User: A tyrosine on a target strand stands out at this site, with several binder side chains gathered against it. The target is a CBM-cenC domain-containing protein from Aspergillus.

Target sequence: MSAPPFEPIVANSGFETGLLAPWIPSDPAAATIANGTQAYTGDYYLALRNAPGNRPNWVHQPLNDLDASTNYTVTAQVSGPAVSAANYCSAWIHVGANVTTGLIDRVDLSYDDFGKWLTLEGQFQPKSDSVELYLRAACTLSGASHTSALFWDDIIVAPAPVLD

Starting minibinder: MRWGEATKKAKGEKPAIFEDDRHRYALYYDKKSDTFIHFVFNKKGNLLNKITHILLEDGELFPQKVERFPVKV

Backbone model:
């Protein structure tokens, strides 16, 4: 192993470019990069909005150059806005062939969680040198057709600690 | 208890009771509507939400309807 600068496995993991790329949205209107002091770290974070009728939306990117013999840790920070009409939200991380396979972790947010950052965490072992990472969000609004956002920051994938 | 384990237990006609550091959960399966009824309590035991879920093909519970219960002062 050489000692070059570390290259993160998740590109634009903290959204500090101020742009969504290279994350790919399920709907371009659902994913925006916001700026503010409420970011988990730095200045920027992802605002990911559900579709009307409580349907989910997601963003994703490929993870490349993985070692199929290695376990990887996935962590992500998710928050609901401090002022929200949403009654209940769910956040998922998947690593797999599509947005519904390879669930890593799920957190649900009740209205007393809003305004706080919660951590999703898990591990996976890739079957090949490339897999897809998905962040999936849905919020359920009582009697409303309006959308609500979950905020995401610091999406990190790294090799898991090896056995001692 | 993970969500997948909770749905299996509830479908086996036993309520699934589990918690994390923020909430206590009770998950029931309603055979008549083929839905899961999910209650969310804070750590003090106050009911916050009653959620009706459907089970998706990927095994995930998806909220279909939510009721909110404000905590009294």
């Amino acid at each position: 192993m050489s000692a070059p600068p570390f290259e993160p496995i998740v590109a634009n993991s903290g959204f500090e470019t101020g742009l969504l790329a290279p994350w790919i949205p399920s709907d371009p209107a659902a994913a925006t990069i916001a700026n503010g002091t409420q970011a988990y770290t730095g200045d920027y974070y992802l605002a990911l909005r559900n579709a009307p009728g409580n349907r989910p939306n997601w963003v994703h990117q490929p993870l490349n150059d993985l070692d199929a013999s290695t376990n990887y840790t996935v962590t992500a920070q998710v928050s609901g806005p401090a002022v929200s009409a949403a009654n209940y939200c769910s956040a998922w991380i998947h690593v797999g062939a599509n947005v519904t396979t390879g669930l890593i972790d799920r957190v649900d947010l009740s209205y007393d969680d809003f305004g706080k950052w919660l951590t999703l965490e898990g591990q996976f072992q890739p079957k090949s040198d490339s897999v897809e990472l998905y962040l999936r969000a849905a919020c359920t609004l009582s009697g409303a057709s309006h959308t609500s956002a979950l905020f995401w920051d610091d999406i990190i994938v790294a090799p898991a600690p090896v056995l001692d | 208890m993970r969500w997948g384990e909770a749905t299996k237990k509830a479908k086996g006609e036993k309520p699934a009771i589990f918690e994390d550091d923020r909430h206590r959960y009770a998950l029931y399966y309603d055979k008549k509507s083929d839905t899961f009824i999910h209650f969310v309590f804070n750590k003090k035991g106050n009911l916050l939400n009653k959620i009706t879920h459907i089970l998706l093909e990927d095994g995930e519970l998806f909220p279909q309807k939510v009721e909110r219960f404000p905590v009294k002062v």

Reply: That tyrosine is target Y88. Every structure and binding change here is computed, not measured. Each step edits the incumbent, the best binder so far.

User: Binder loop residue E13 has no steady contact, while R68, on the last strand, rests against target N87 and Y111. E13K with R68I: good idea or bad idea for binding?

Reply: Neither, really. Predicted binding holds steady, so the start stays. K13 makes no lasting contact, and I68 lies against target A86 and Y111.

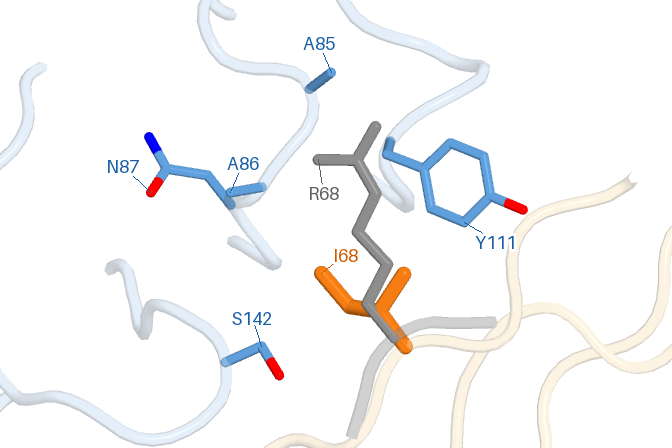
R68I near target N87 and Y111, with the old side chain gray, the new one orange and target residues blue. In every panel, a dashed line is a polar contact in that particular model; the discussion ignores those that don't recur across predictions.

User: On that strand, E60 hydrogen-bonds to target W92 and pairs with R106. What's the outcome of E60Y plus R68L?

Reply: No meaningful predicted shift, so neither is kept. The pose is too uncertain to show what replaces those contacts.

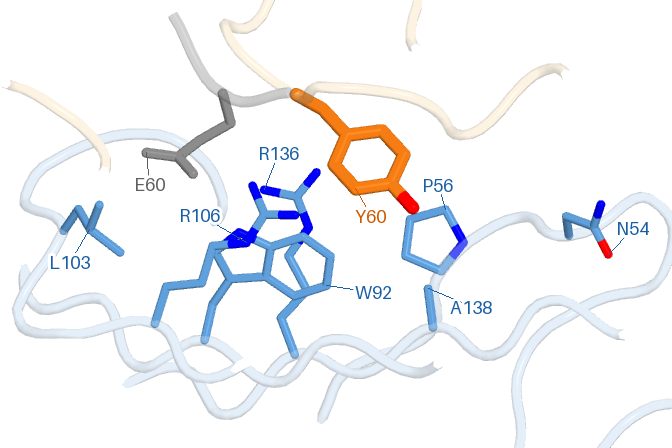
E60Y near target W92, R106 and R136.

User: Loop residue D58 leans on target T100. Can I order D58S with R68I without losing binding?

Reply: Yes, predicted binding improves, making this the incumbent. S58 only grazes T100, I68 keeps the arginine's partners, and binder E60 and P63 gain target R136 and Y88 respectively. Neither edit can claim the gain alone.

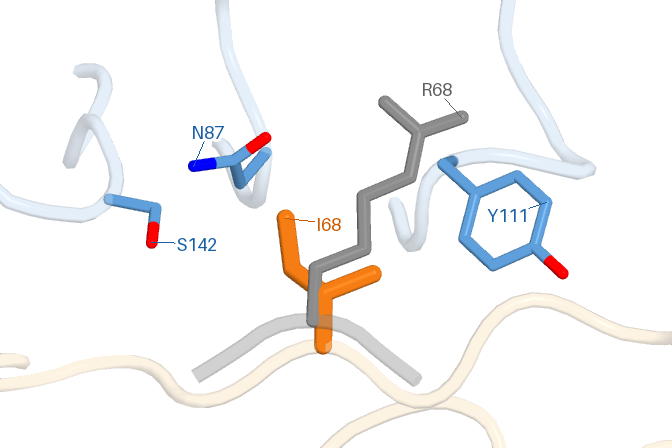
R68I near target N87, Y111 and S142.

User: Strand residues L56 and K65 have no steady partners. Is L56D with K65S worth pursuing?

Reply: Not for binding, which is computed as unchanged. D56 forms a salt bridge with target R136 as binder E60 loses its own, probably an even trade. S65 brushes target T140.

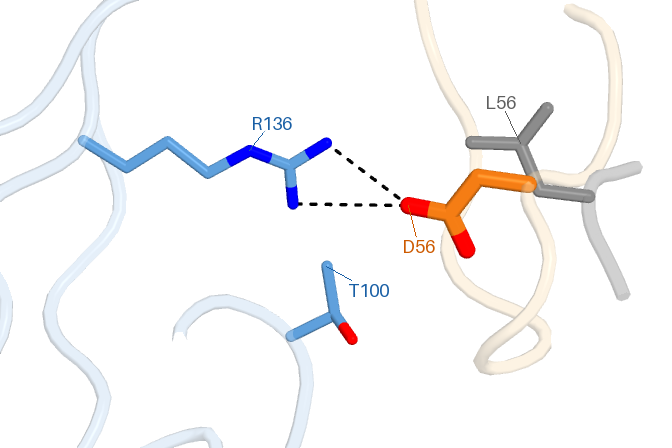
L56D near target T100 and R136.

User: Also on strands, V40 skims target Y88 and S110, and P63 sits against Y88. Would V40H with P63D hurt the grip?

Reply: Yes, predicted binding weakens greatly. No reliable pose emerges, but polar groups crowding the tyrosine ring may be costly.

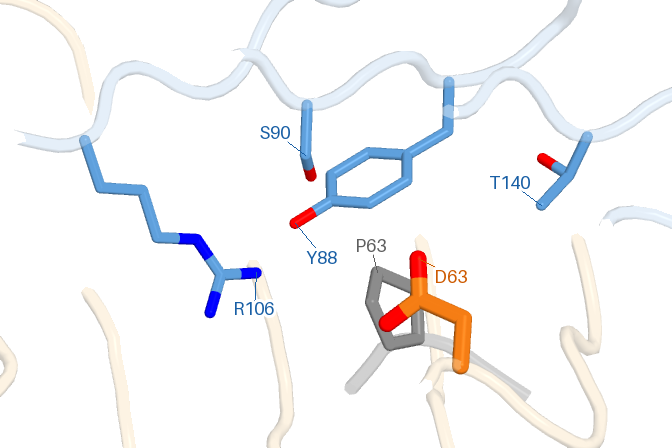
P63D near target Y88, S90 and T140.

User: Loop residue R22 pairs with target D113 and lies against L118; I68 touches target N87 and Y111. R22Y with I68M: good idea or bad?

Reply: Bad idea; predicted binding drops. The pose is uncertain, though tyrosine cannot supply the positive charge that D113 likely favors.

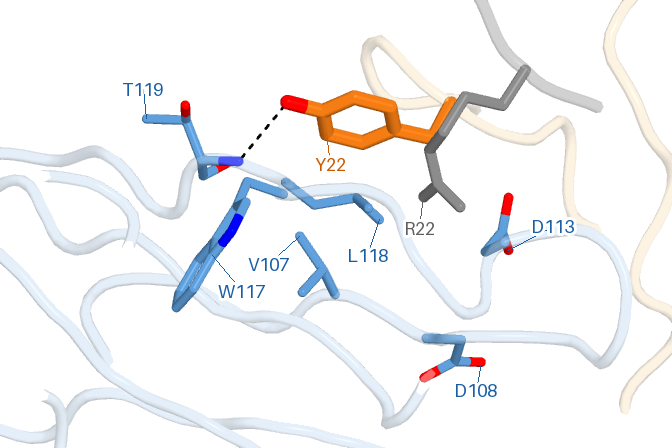
R22Y near target D108, D113 and L118.

User: Its neighbor H23 hydrogen-bonds to target D112. What's the outcome of H23R?

Reply: A large predicted reduction, from this edit alone. Arginine would seem to suit an acidic patch, and without a trustworthy pose the loss goes unexplained.

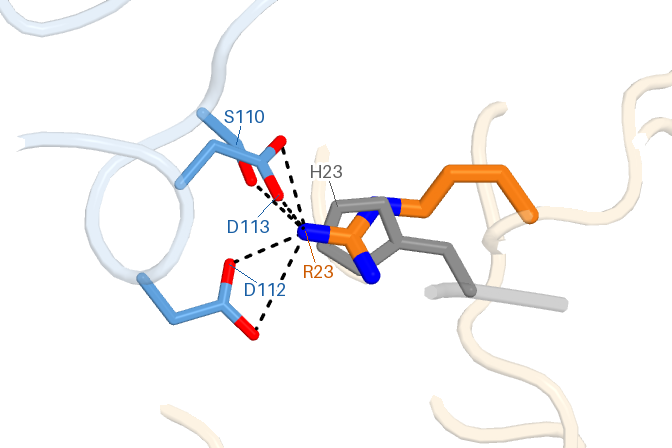
H23R near target S110, D112 and D113.

User: Strand residue I51 rests on target Y88, and K65 still lacks a partner. Can I safely order I51V with K65S?

Reply: Yes, binding is predicted to improve, and both carry forward. V51 stays on Y88, S65 grazes target T140, and binder Q64's backbone gains a hydrogen bond to target N54. Perhaps the last strand settles better.

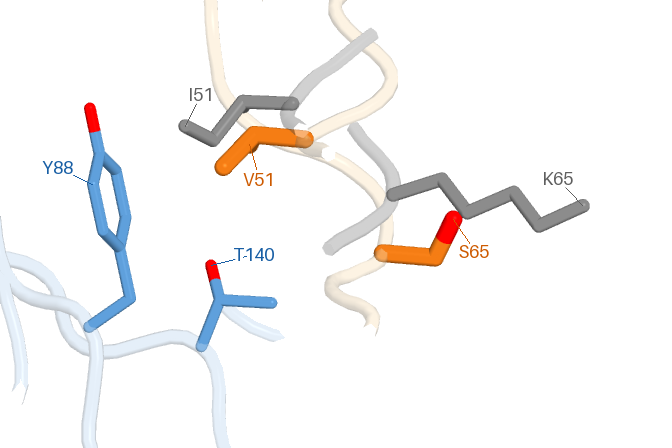
I51V and K65S near target Y88 and T140.

User: V66, on that strand, touches target Y88, T140, L141 and S142; L56 remains free. Is L56D with V66S worth pursuing?

Reply: Not for binding; the prediction is level, so the incumbent stands. S66 hydrogen-bonds to target N87, and D56 again takes target R136 from binder E60.

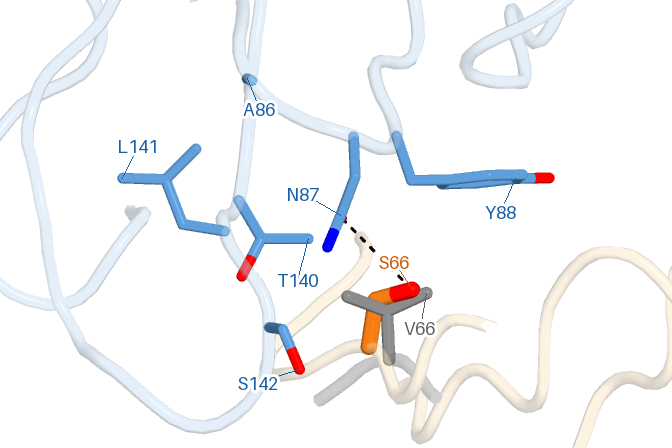
V66S near target N87, Y88 and T140.

User: S58 now has no steady contact. Would restoring aspartate, S58D, together with V66S hurt the grip?

Reply: No, predicted binding improves, giving a new incumbent. D58 touches target T100 and takes over the salt bridge to R136, while S66 only skims the surface. Since the previous step shares V66S, an acid seems better placed at binder position 58 than 56.

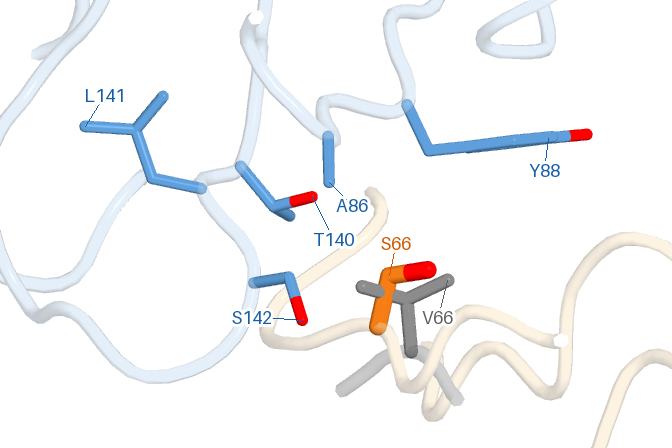
V66S near target Y88, T140 and S142.

User: On the last strand, F62 covers target N54, R55 and P56, and P63 nestles among Y88, S90, A138 and T140. F62I with P63Q: good idea or bad?

Reply: Bad idea; modelled binding falls. Q63 hydrogen-bonds to N54, S90 and T140 but leaves Y88 and A138, I62 loses N54, and binder D58 loses its salt bridge. The new bonds apparently don't repay those losses.

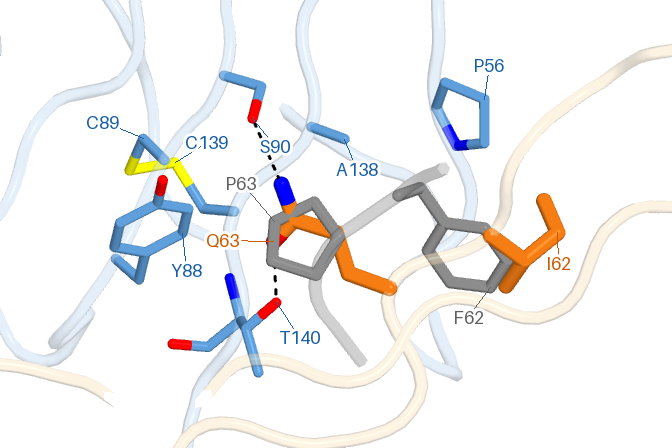
P63Q and F62I near target P56, Y88, S90 and T140.

User: Nearby, L61's backbone hydrogen-bonds to target R106, and S66 brushes target Y88 and T140. What's the outcome of L61F with S66G?

Reply: No meaningful computed shift, so neither stays. F61 retains that bond, and G66 bonds to target N87. Both use backbone atoms, which may explain the tolerance.

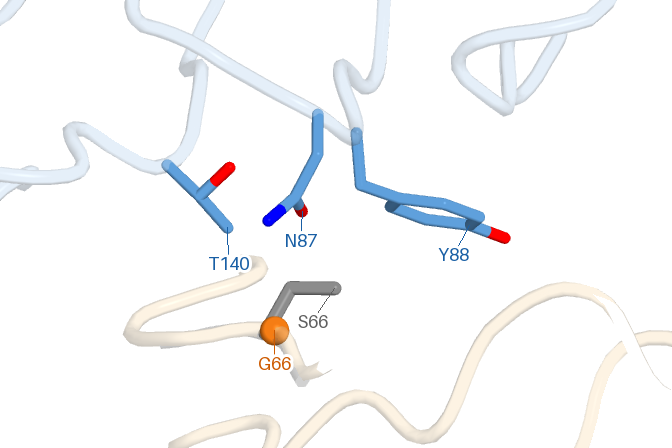
S66G near target N87, Y88 and T140.

User: With L61 holding target R106 and P63 in its niche, can I order L61W with P63M without losing binding?

Reply: No, predicted binding drops. M63 fills much the same niche, but W61 loses the backbone bond and only grazes target W92. Binder E60 also lets go of W92 and R106, so the extra bulk may displace the strand.

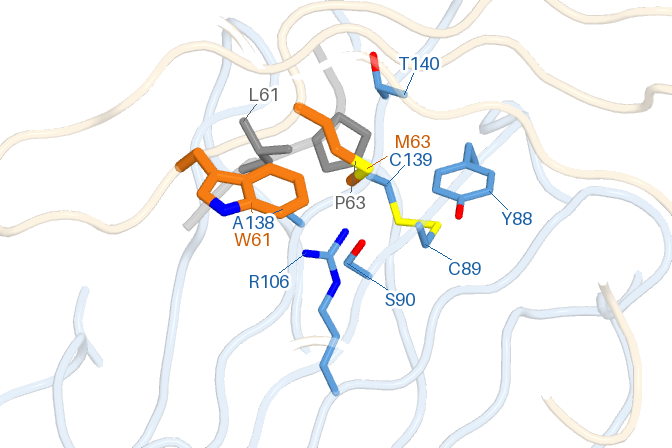
P63M and L61W near target Y88, R106 and A138.

User: H23 touches target S110 and bonds to D112; I68 lies against target A86, Y111 and S142. Is H23K with I68R worth pursuing?

Reply: Not for binding, which is predicted to hold level. K23 bonds to S110 and pairs with target D112 and D113, while R68 touches N87 and Y111. Binder R22 loses its packing against D113, possibly offsetting the gains.

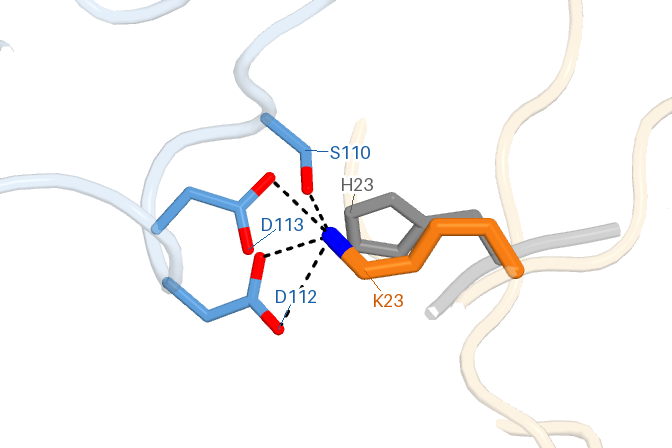
H23K near target S110, D112 and D113.

User: Strand residue L48 lies against target Y111 and D112, which H23 also holds. Would H23R with L48Y hurt the grip?

Reply: Yes, predicted binding weakens. R23 pairs with target D112 and D113, and Y48 bonds to D112 but leaves Y111. Given the earlier H23R result, arginine is the likelier cause, despite its salt bridges.

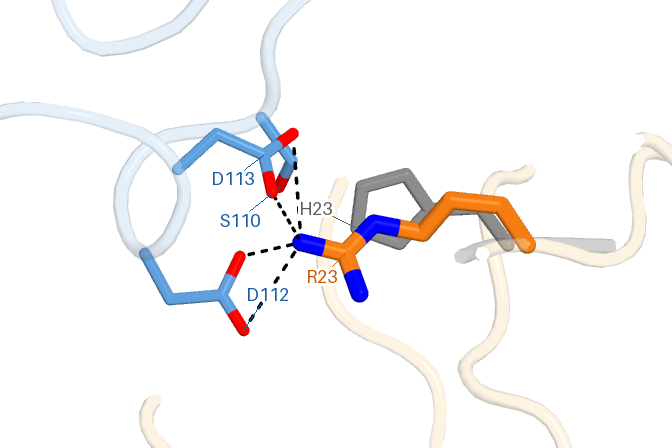
H23R near target S110, D112 and D113.

User: R22 holds target D113, L118 and the D108 backbone; D58 holds target T100 and R136. R22D with D58E: good idea or bad?

Reply: Bad idea; predicted binding drops sharply. The pose is unreliable, but D22 would plausibly repel the target's aspartates. D58E's share is unknown.

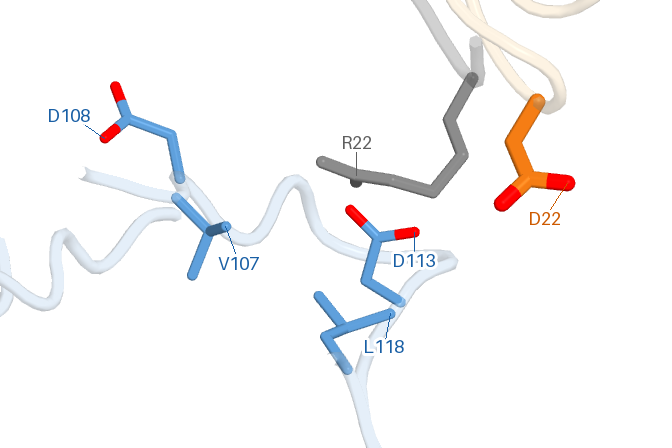
R22D near target D108, D113 and L118.

User: Strand residue H38 hydrogen-bonds to target Y88. What's the outcome of H38N?

Reply: A large predicted improvement, and it becomes the incumbent. N38 hardly reaches Y88, while binder S66 gains a hydrogen bond to target N87. The smaller side chain may relieve crowding, though the contacts don't fully explain so large a gain.

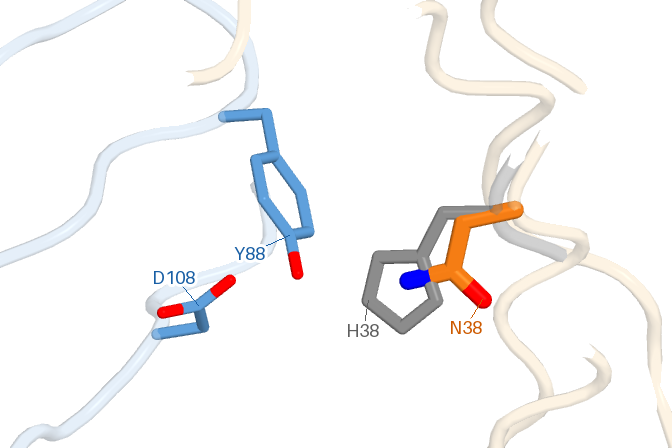
H38N near target Y88 and D108.

User: V51 still rests on target Y88. Can I order the reversal, V51I, without losing binding?

Reply: Yes, computed binding holds steady, though the incumbent stays. I51 touches Y88 too. This hints that K65S mattered more in their shared step, although the background has since changed.

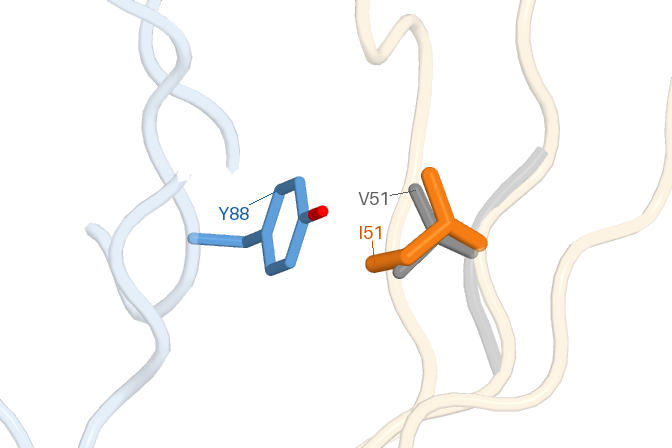
V51I near target Y88.

User: Which design is best overall, and what does this target want?

Reply: The best carries H38N, I51V, K65S, V66S and R68I. It has a confidently modelled interface and is predicted to bind far better than the start.

Final sequence: MRWGEATKKAKGEKPAIFEDDRHRYALYYDKKSDTFINFVFNKKGNLLNKVTHILLEDGELFPQSSEIFPVKV

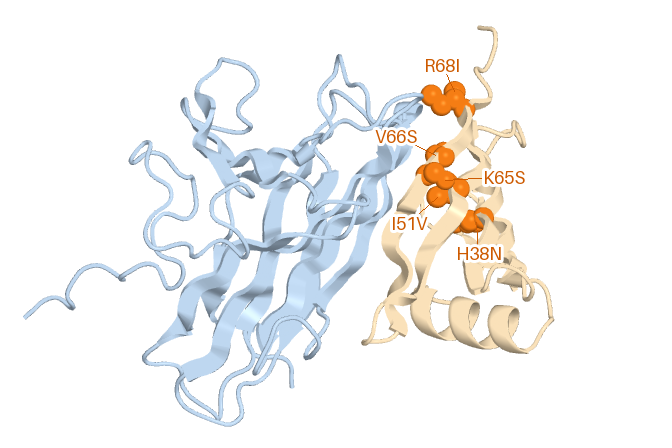
The final complex, target pale blue and binder pale orange, with side chains that differ from the start as orange spheres.

The predictions favor compact binder side chains around target Y88: V40, P63, and valine or isoleucine at 51, with asparagine rather than histidine at 38. At the target's acidic patch, they favor binder R22 against D113 and H23 against D112.

Elsewhere, the favored design sets binder D58 against target R136, E60 against W92 and R106, F62 over P56, and L48 and I68 against Y111. Backbone bonds from binder L61, Q64 and F69 hold the last strand, and small residues suit binder positions 65 and 66.

The predictions most clearly discourage arginine at binder position 23. Replacing R22 or P63 also fares poorly, though only in paired edits. Extra salt bridges or hydrogen bonds are no guarantee of better predicted binding, especially when they displace existing contacts.